# Mutating a minibinder against a NadR/Ttd14 AAA domain protein

The target was a NadR/Ttd14 AAA domain-containing protein from Chloroflexota.

Target sequence: MRPRKPVKQAQQEKCPLIAVVGPCAAGKSLLVQALRARGYNAREVAQEHSYVPTMWQRVTHPDLLIYLDVSWQVACRRRPTDAGANWWAELSRRLRHARRHAHLYIHTDGLTPQEVLDRTLDFLKETIP

Starting binder: SIERNARLIARNFRKLMRVFREAGAKVDPAEVMRGLINAGPNLGKLVAKYRSLAKSEKDKEEVEVLMHKIMSSIREIRYELQ

Every structure and every change in binding described here was predicted, not measured.

## 1. Leu43Lys

Leu43, in the binder's third helix, rested against the target's His49. Placed in the running best, at this point the starting design, Leu43Lys seemed unfavorable to predicted binding. The lysine still reached His49, but binder Val47 lost contact with target Tyr51. A charge may be poorly tolerated here, and leucine stayed.

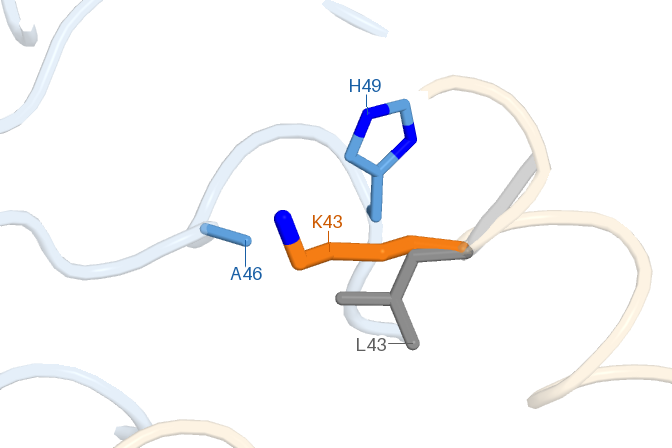
Leu43Lys beside target Ala46 and His49, with the old side chain gray, the new one orange and the target's residues blue. These views use one predicted model apiece and draw its polar contacts as dashes; the discussion ignores those that don't recur across predictions.

## 2. Val47Ile and Arg51Glu

Binder Val47 and Arg51, further along helix 3, both lay against target Tyr51. In the double variant, the modelled association was far weaker than in the running best. Ile47 only grazed target His49, Glu51 found no steady partner, and binder Glu64 shifted its packing from target Tyr51 and Val52 to Ser50 and Met55. Uncovering the tyrosine was plausibly costly, though neither mutation could be blamed alone.

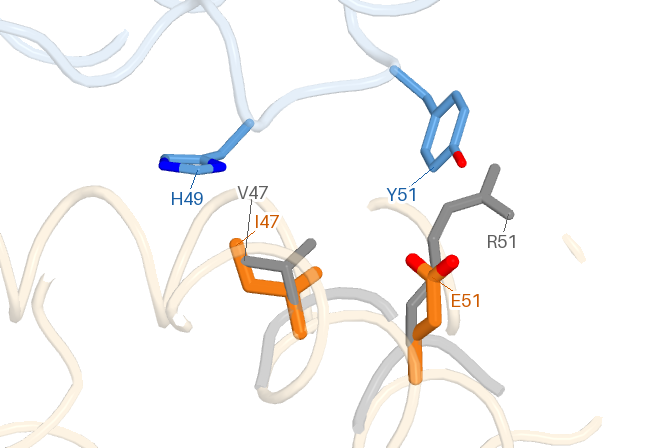
Val47Ile and Arg51Glu with target His49 and Tyr51.

## 3. Val47Ala

This design trimmed the binder valine that touched target Tyr51. Set side by side, the variant and the running best were predicted to bind about equally. Alanine made no lasting contact, while binder Glu64 gained packing against target Ser50. The valine's contact was apparently dispensable, but the mutation was not kept.

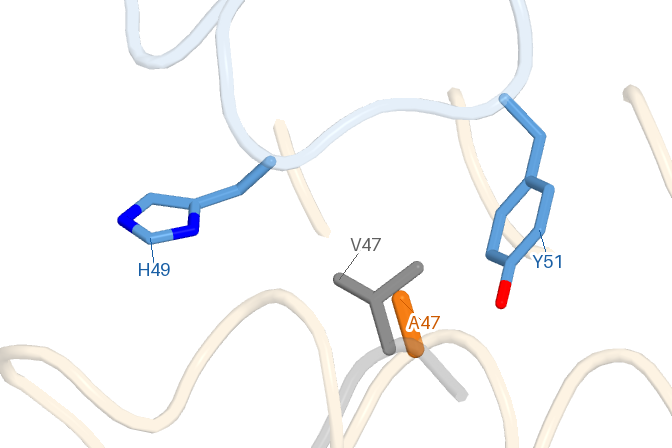
Val47Ala near target His49 and Tyr51.

## 4. Glu64Leu

Glu64, in binder helix 4, hydrogen-bonded to target Ser50 and the Tyr51 backbone, and lay against Tyr51 and Val52. When the Glu64Leu variant was assessed, its computed binding was far weaker than that of the running best. The binder could not be placed reliably, perhaps because leucine cannot accept hydrogen bonds from this target loop.

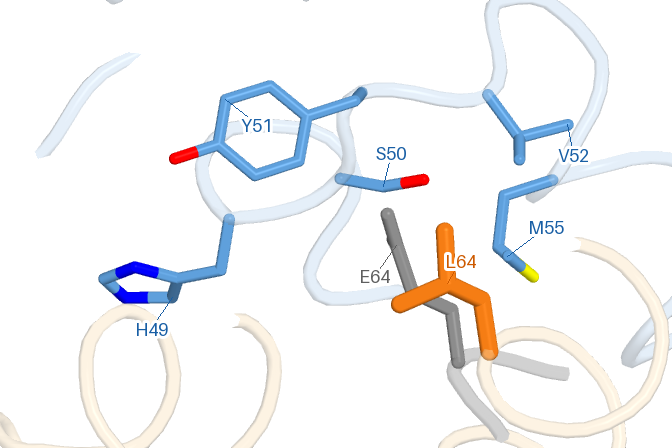
Glu64Leu with target His49, Ser50, Tyr51, Val52 and Met55.

## 5. Leu43Phe

An aromatic ring replaced the binder leucine lying on target His49. In the running best, Leu43Phe appeared inconsequential for predicted binding. Phenylalanine touched target Ala46 as well as His49, suggesting room for a larger hydrophobic group but little reward for it. Leucine was retained.

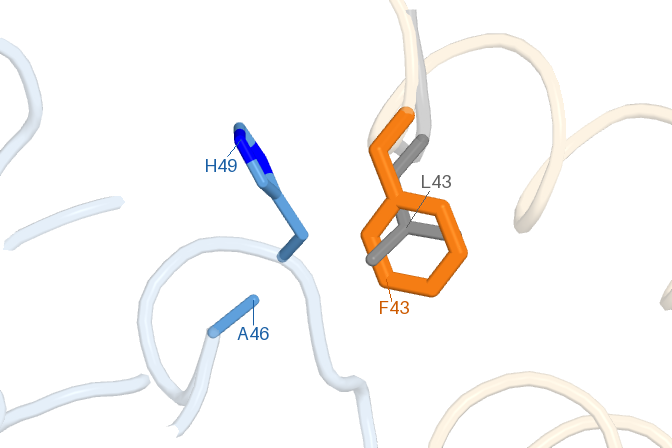
Leu43Phe next to target Ala46 and His49.

## 6. Glu61Gln and Glu76Gln

On binder helix 4, Glu61 touched target Val52 and formed a salt bridge with Arg58, while Glu76 paired with target Arg36 and Arg43. In the variant with both acids turned to amides, predicted binding was weaker than in the running best. Gln61 kept only the Val52 contact, and Gln76 hydrogen-bonded to the same arginines as before. Neutral groups probably could not replace the charge pairing, although the two sites were not separated.

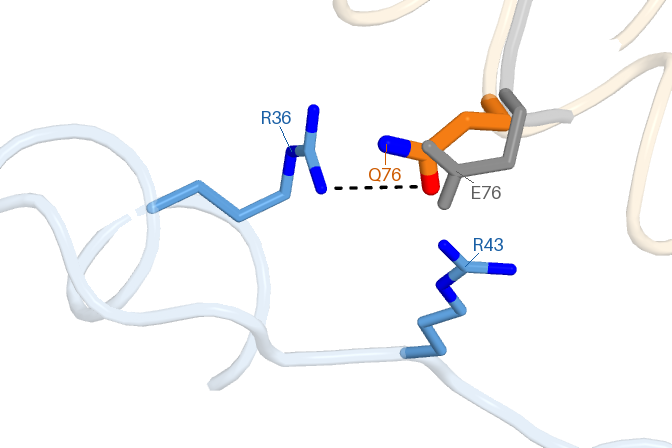
Glu76Gln with target Arg36 and Arg43.

## 7. Lys26Pro and Val47Thr

Lys26 sat in a binder loop without steady target contact, and Val47 lay against target Tyr51. Between this variant and the running best, the variant was predicted to bind tighter, and both mutations were carried forward. Pro26 did not engage the target either, and Thr47 merely brushed its His49 and Tyr51, so the contacts did not explain the gain. Proline might stiffen the loop, or threonine might suit a partly polar spot.

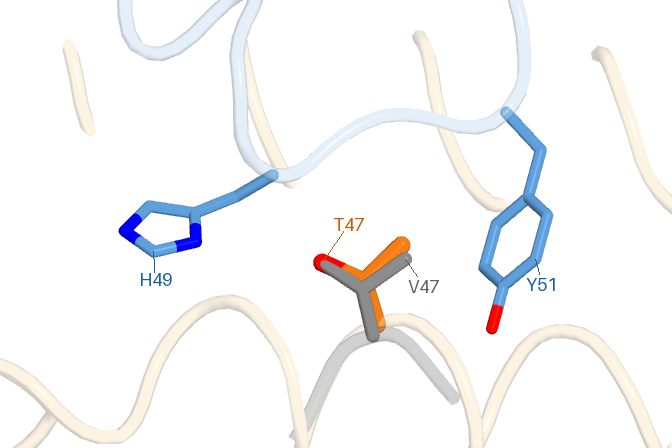
Val47Thr beside target His49 and Tyr51.

## 8. Arg75Gln

Arg75, on binder helix 4, made only glancing contact with target Glu44 and Ala46. On assessment, the Arg75Gln variant's modelled binding was on par with that of the new running best. Glutamine had no steady partner, and binder Tyr79 picked up contact with target Val32. The position looked peripheral, and arginine stayed.

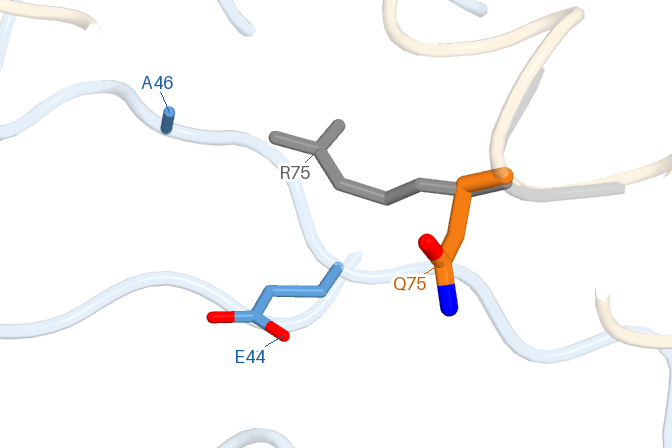
Arg75Gln near target Glu44 and Ala46.

## 9. Glu64Leu and Glu76Trp

Binder Glu64 held the target loop at Ser50 and Tyr51, and Glu76 bridged to target Arg36 and Arg43. Introduced into the running best, this pair seemed strongly unfavorable to computed binding. No trustworthy arrangement of the complex emerged. Glu64Leu had done similar damage alone, so the tryptophan's share remained unknown.

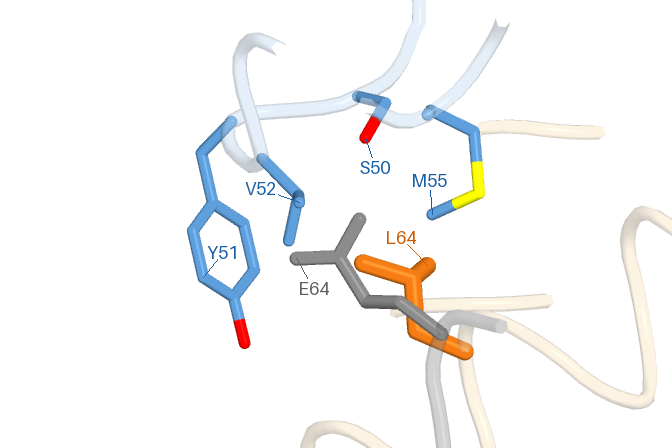
Glu64Leu with target Ser50, Tyr51, Val52 and Met55.

## 10. Ala48Glu and Glu61Ile

Ala48, on binder helix 3, touched target Tyr51, while Glu61 met target Val52 and Arg58. In this variant, the predicted hold on the target was about as strong as in the running best. Glu48 added a hydrogen bond to Tyr51, Ile61 kept Val52 but lost the salt bridge, and binder Tyr79 reached target Val32. Gains and losses may have cancelled, or each may have been small. Neither mutation was kept.

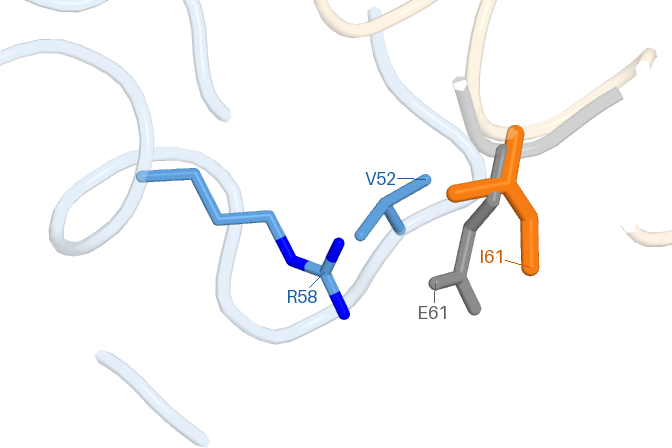
Glu61Ile beside target Val52 and Arg58.

## 11. Arg51Phe and His68Leu

Binder Arg51 lay on target Tyr51, and His68, in helix 4, nestled among target Ala46, His49 and Met55. Compared with the running best, the variant was expected to bind far more weakly. Phe51 still met the tyrosine, but Leu68 lost His49. New contacts from binder Thr47 to the His49 backbone and from binder Glu64 to target Ser50 did not compensate. Losing the binder's imidazole was a plausible cause, though Arg51Phe could have contributed.

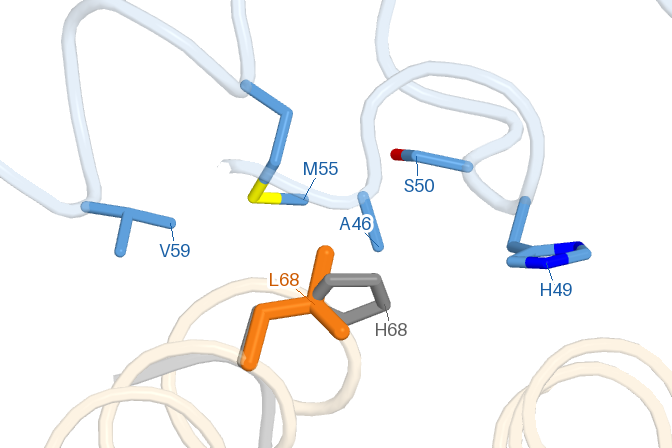
His68Leu among target Ala46, His49, Ser50, Met55 and Val59.

## 12. Glu64Tyr

Tyrosine replaced the binder glutamate that hydrogen-bonded to target Ser50 and the Tyr51 backbone. Assessed against the target, this variant had much weaker predicted binding than the running best. Its placement was too uncertain to read contacts from. A bulky, neutral ring is presumably a poor substitute for a carboxylate here.

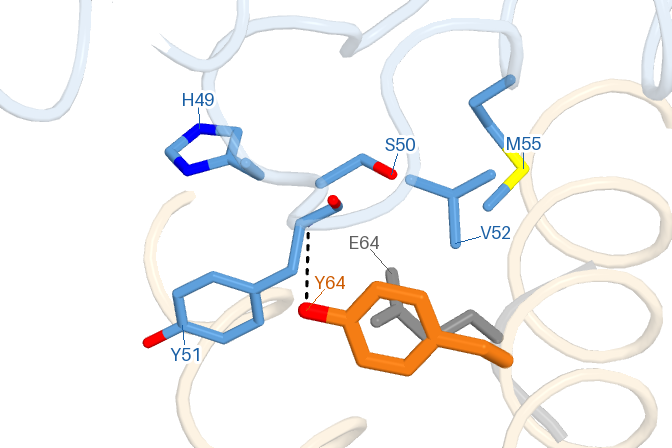
Glu64Tyr with target His49, Ser50, Tyr51, Val52 and Met55.

## 13. Leu43Phe and Glu64His

Binder Leu43 touched target His49, and Glu64 engaged the adjoining Ser50, Tyr51 and Val52. Together in the running best, these mutations appeared highly unfavorable to modelled binding. Yet His64 preserved the glutamate's hydrogen bonds and also reached target Met55. Phe43 only skimmed His49, and binder Ala48 and Val65 lost target Tyr51 and Arg58, respectively. Since Leu43Phe had been harmless in the starting design, suspicion fell on histidine: size or charge probably mattered beyond hydrogen bonding.

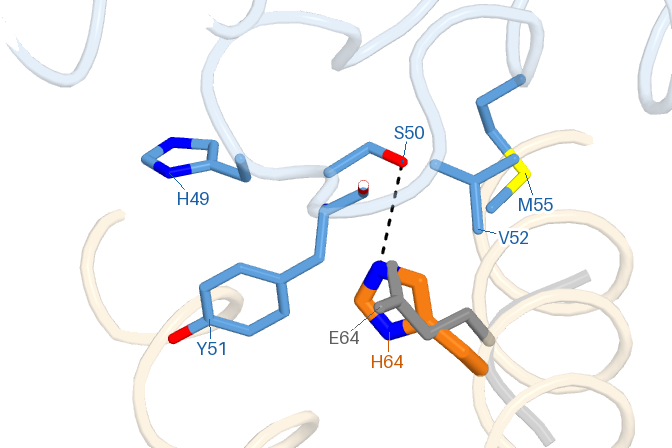
Glu64His among target His49, Ser50, Tyr51, Val52 and Met55.

## 14. Glu64Leu

Leucine again replaced the binder acid bonded to target Ser50 and Tyr51, now as the sole change to the design carrying Pro26 and Thr47. In this variant, the computed interaction was far weaker than in the running best. Leu64 settled against target Val52 and Met55 without hydrogen bonds, and binder Ala48 lost Tyr51. Hydrophobic contact apparently could not pay for leaving the loop's polar groups unpartnered.

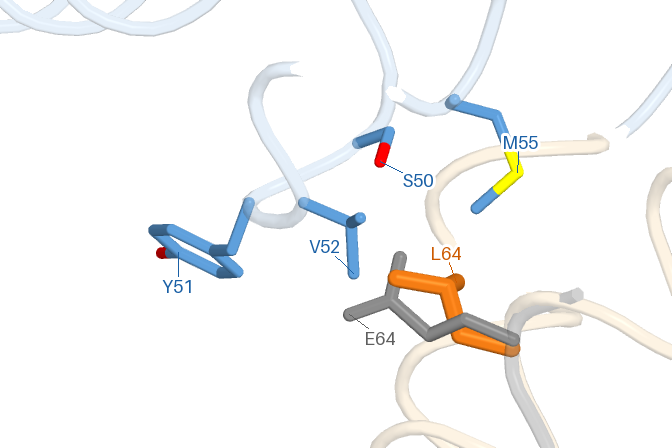
Glu64Leu beside target Ser50, Tyr51, Val52 and Met55.

## 15. Glu64Asp

This mutation removed a methylene from the binder side chain contacting target Ser50, Tyr51 and Val52. Against the running best, the variant was predicted to bind tighter, and Asp64 was carried forward. It kept the hydrogen bonds to Ser50 and the Tyr51 backbone, and sat against Ser50 and Val52. The binder's Gly44 backbone now hydrogen-bonded to target His49, and binder Thr47 bonded to the His49 backbone and leaned on Tyr51, although binder Val65 lost target Met55. The shorter acid may have drawn helix 3 closer to the loop.

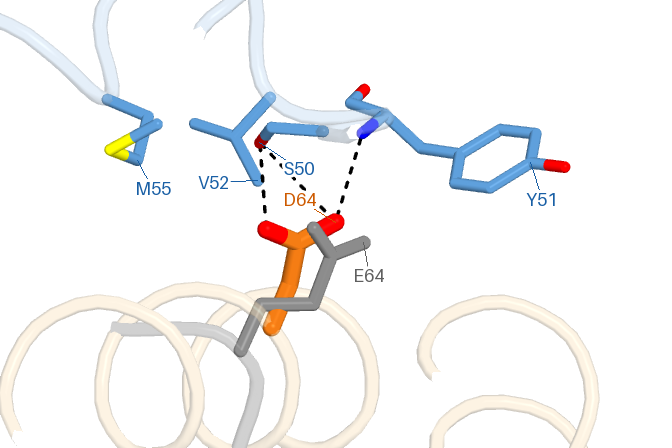
Glu64Asp with target Ser50, Tyr51, Val52 and Met55.

## 16. His68Lys

Binder His68 now hydrogen-bonded to the target's His49 backbone and touched His49, Ser50 and Met55. When the His68Lys variant was evaluated, its predicted binding fell far below that of the running best. No dependable binding geometry was found. As leucine had hinted, this niche may need a compact polar ring, which a flexible, charged chain cannot mimic.

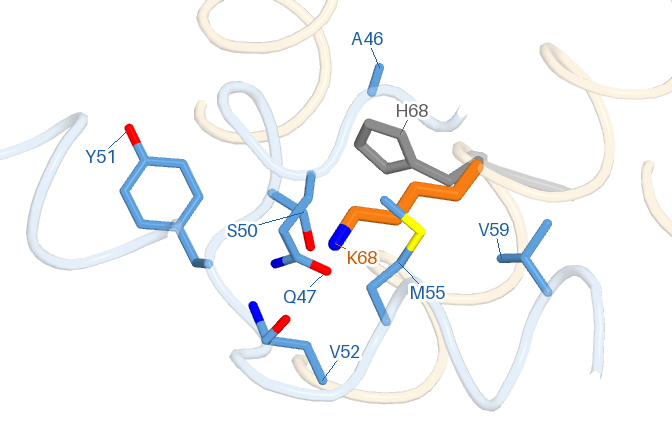
His68Lys laid onto the earlier design's pose, with target residues including Ala46, Ser50, Tyr51 and Met55.

## 17. Thr47His and Val65Trp

Binder Thr47 engaged the target's His49 backbone and Tyr51, while Val65, on helix 4, touched target Val52 and Arg58. Added to the running best, the pair seemed very unfavorable to predicted binding. The complex could not be modelled with confidence. Crowding by either larger side chain was a reasonable guess.

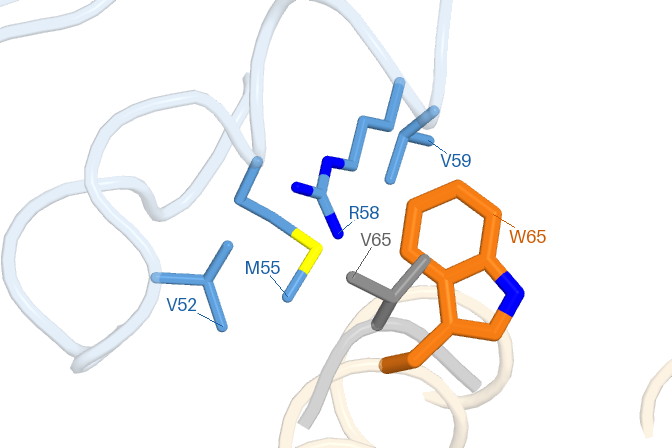
Val65Trp near target Val52, Met55, Arg58 and Val59.

## 18. Asp64Lys

This design reversed the charge of the binder residue bonded to target Ser50 and the Tyr51 backbone. In the Asp64Lys variant, expected binding was far weaker than in the running best. The binder's position was left uncertain, probably because a long, positive hydrogen-bond donor cannot stand in for an acidic acceptor.

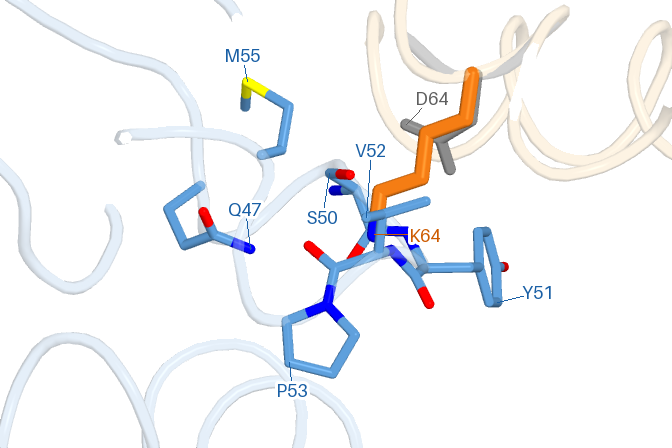
Asp64Lys laid onto the earlier design's pose, with target residues including Ser50, Tyr51, Val52 and Met55.

## The final design and what the target favored

The best overall was design 15, carrying Lys26Pro, Val47Thr and Glu64Asp. Its interface was confidently modelled, and its predicted binding was far better than that of the starting design.

Final binder: SIERNARLIARNFRKLMRVFREAGAPVDPAEVMRGLINAGPNLGKLTAKYRSLAKSEKDKEEVDVLMHKIMSSIREIRYELQ

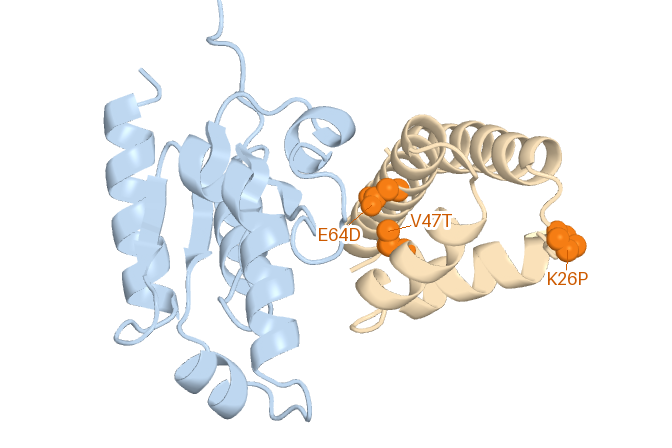
The final complex, with the target pale blue, the binder pale orange and side chains that differ from the start as orange spheres.

Above all, the predictions favored a close, polar fit to the target loop from His49 to Val52. Binder position 64 needed an acid facing Ser50 and the Tyr51 backbone, preferably aspartate. Every design with a hydrophobic, aromatic or basic residue there fared far worse. Histidine was favored at binder position 68, against target His49, Ser50 and Met55.

Around that core, the best model had a hydrophobic residue at binder position 43, modest side chains at 47 and 65, and arginine at 51 against target Tyr51, though much of this evidence came from paired mutations. Binder glutamates at 61 and 76 complemented the target's arginines. The predictions argued against neutralizing both, against lysine at binder positions 43 and 68 and, more tentatively, against added bulk at 47 and 65.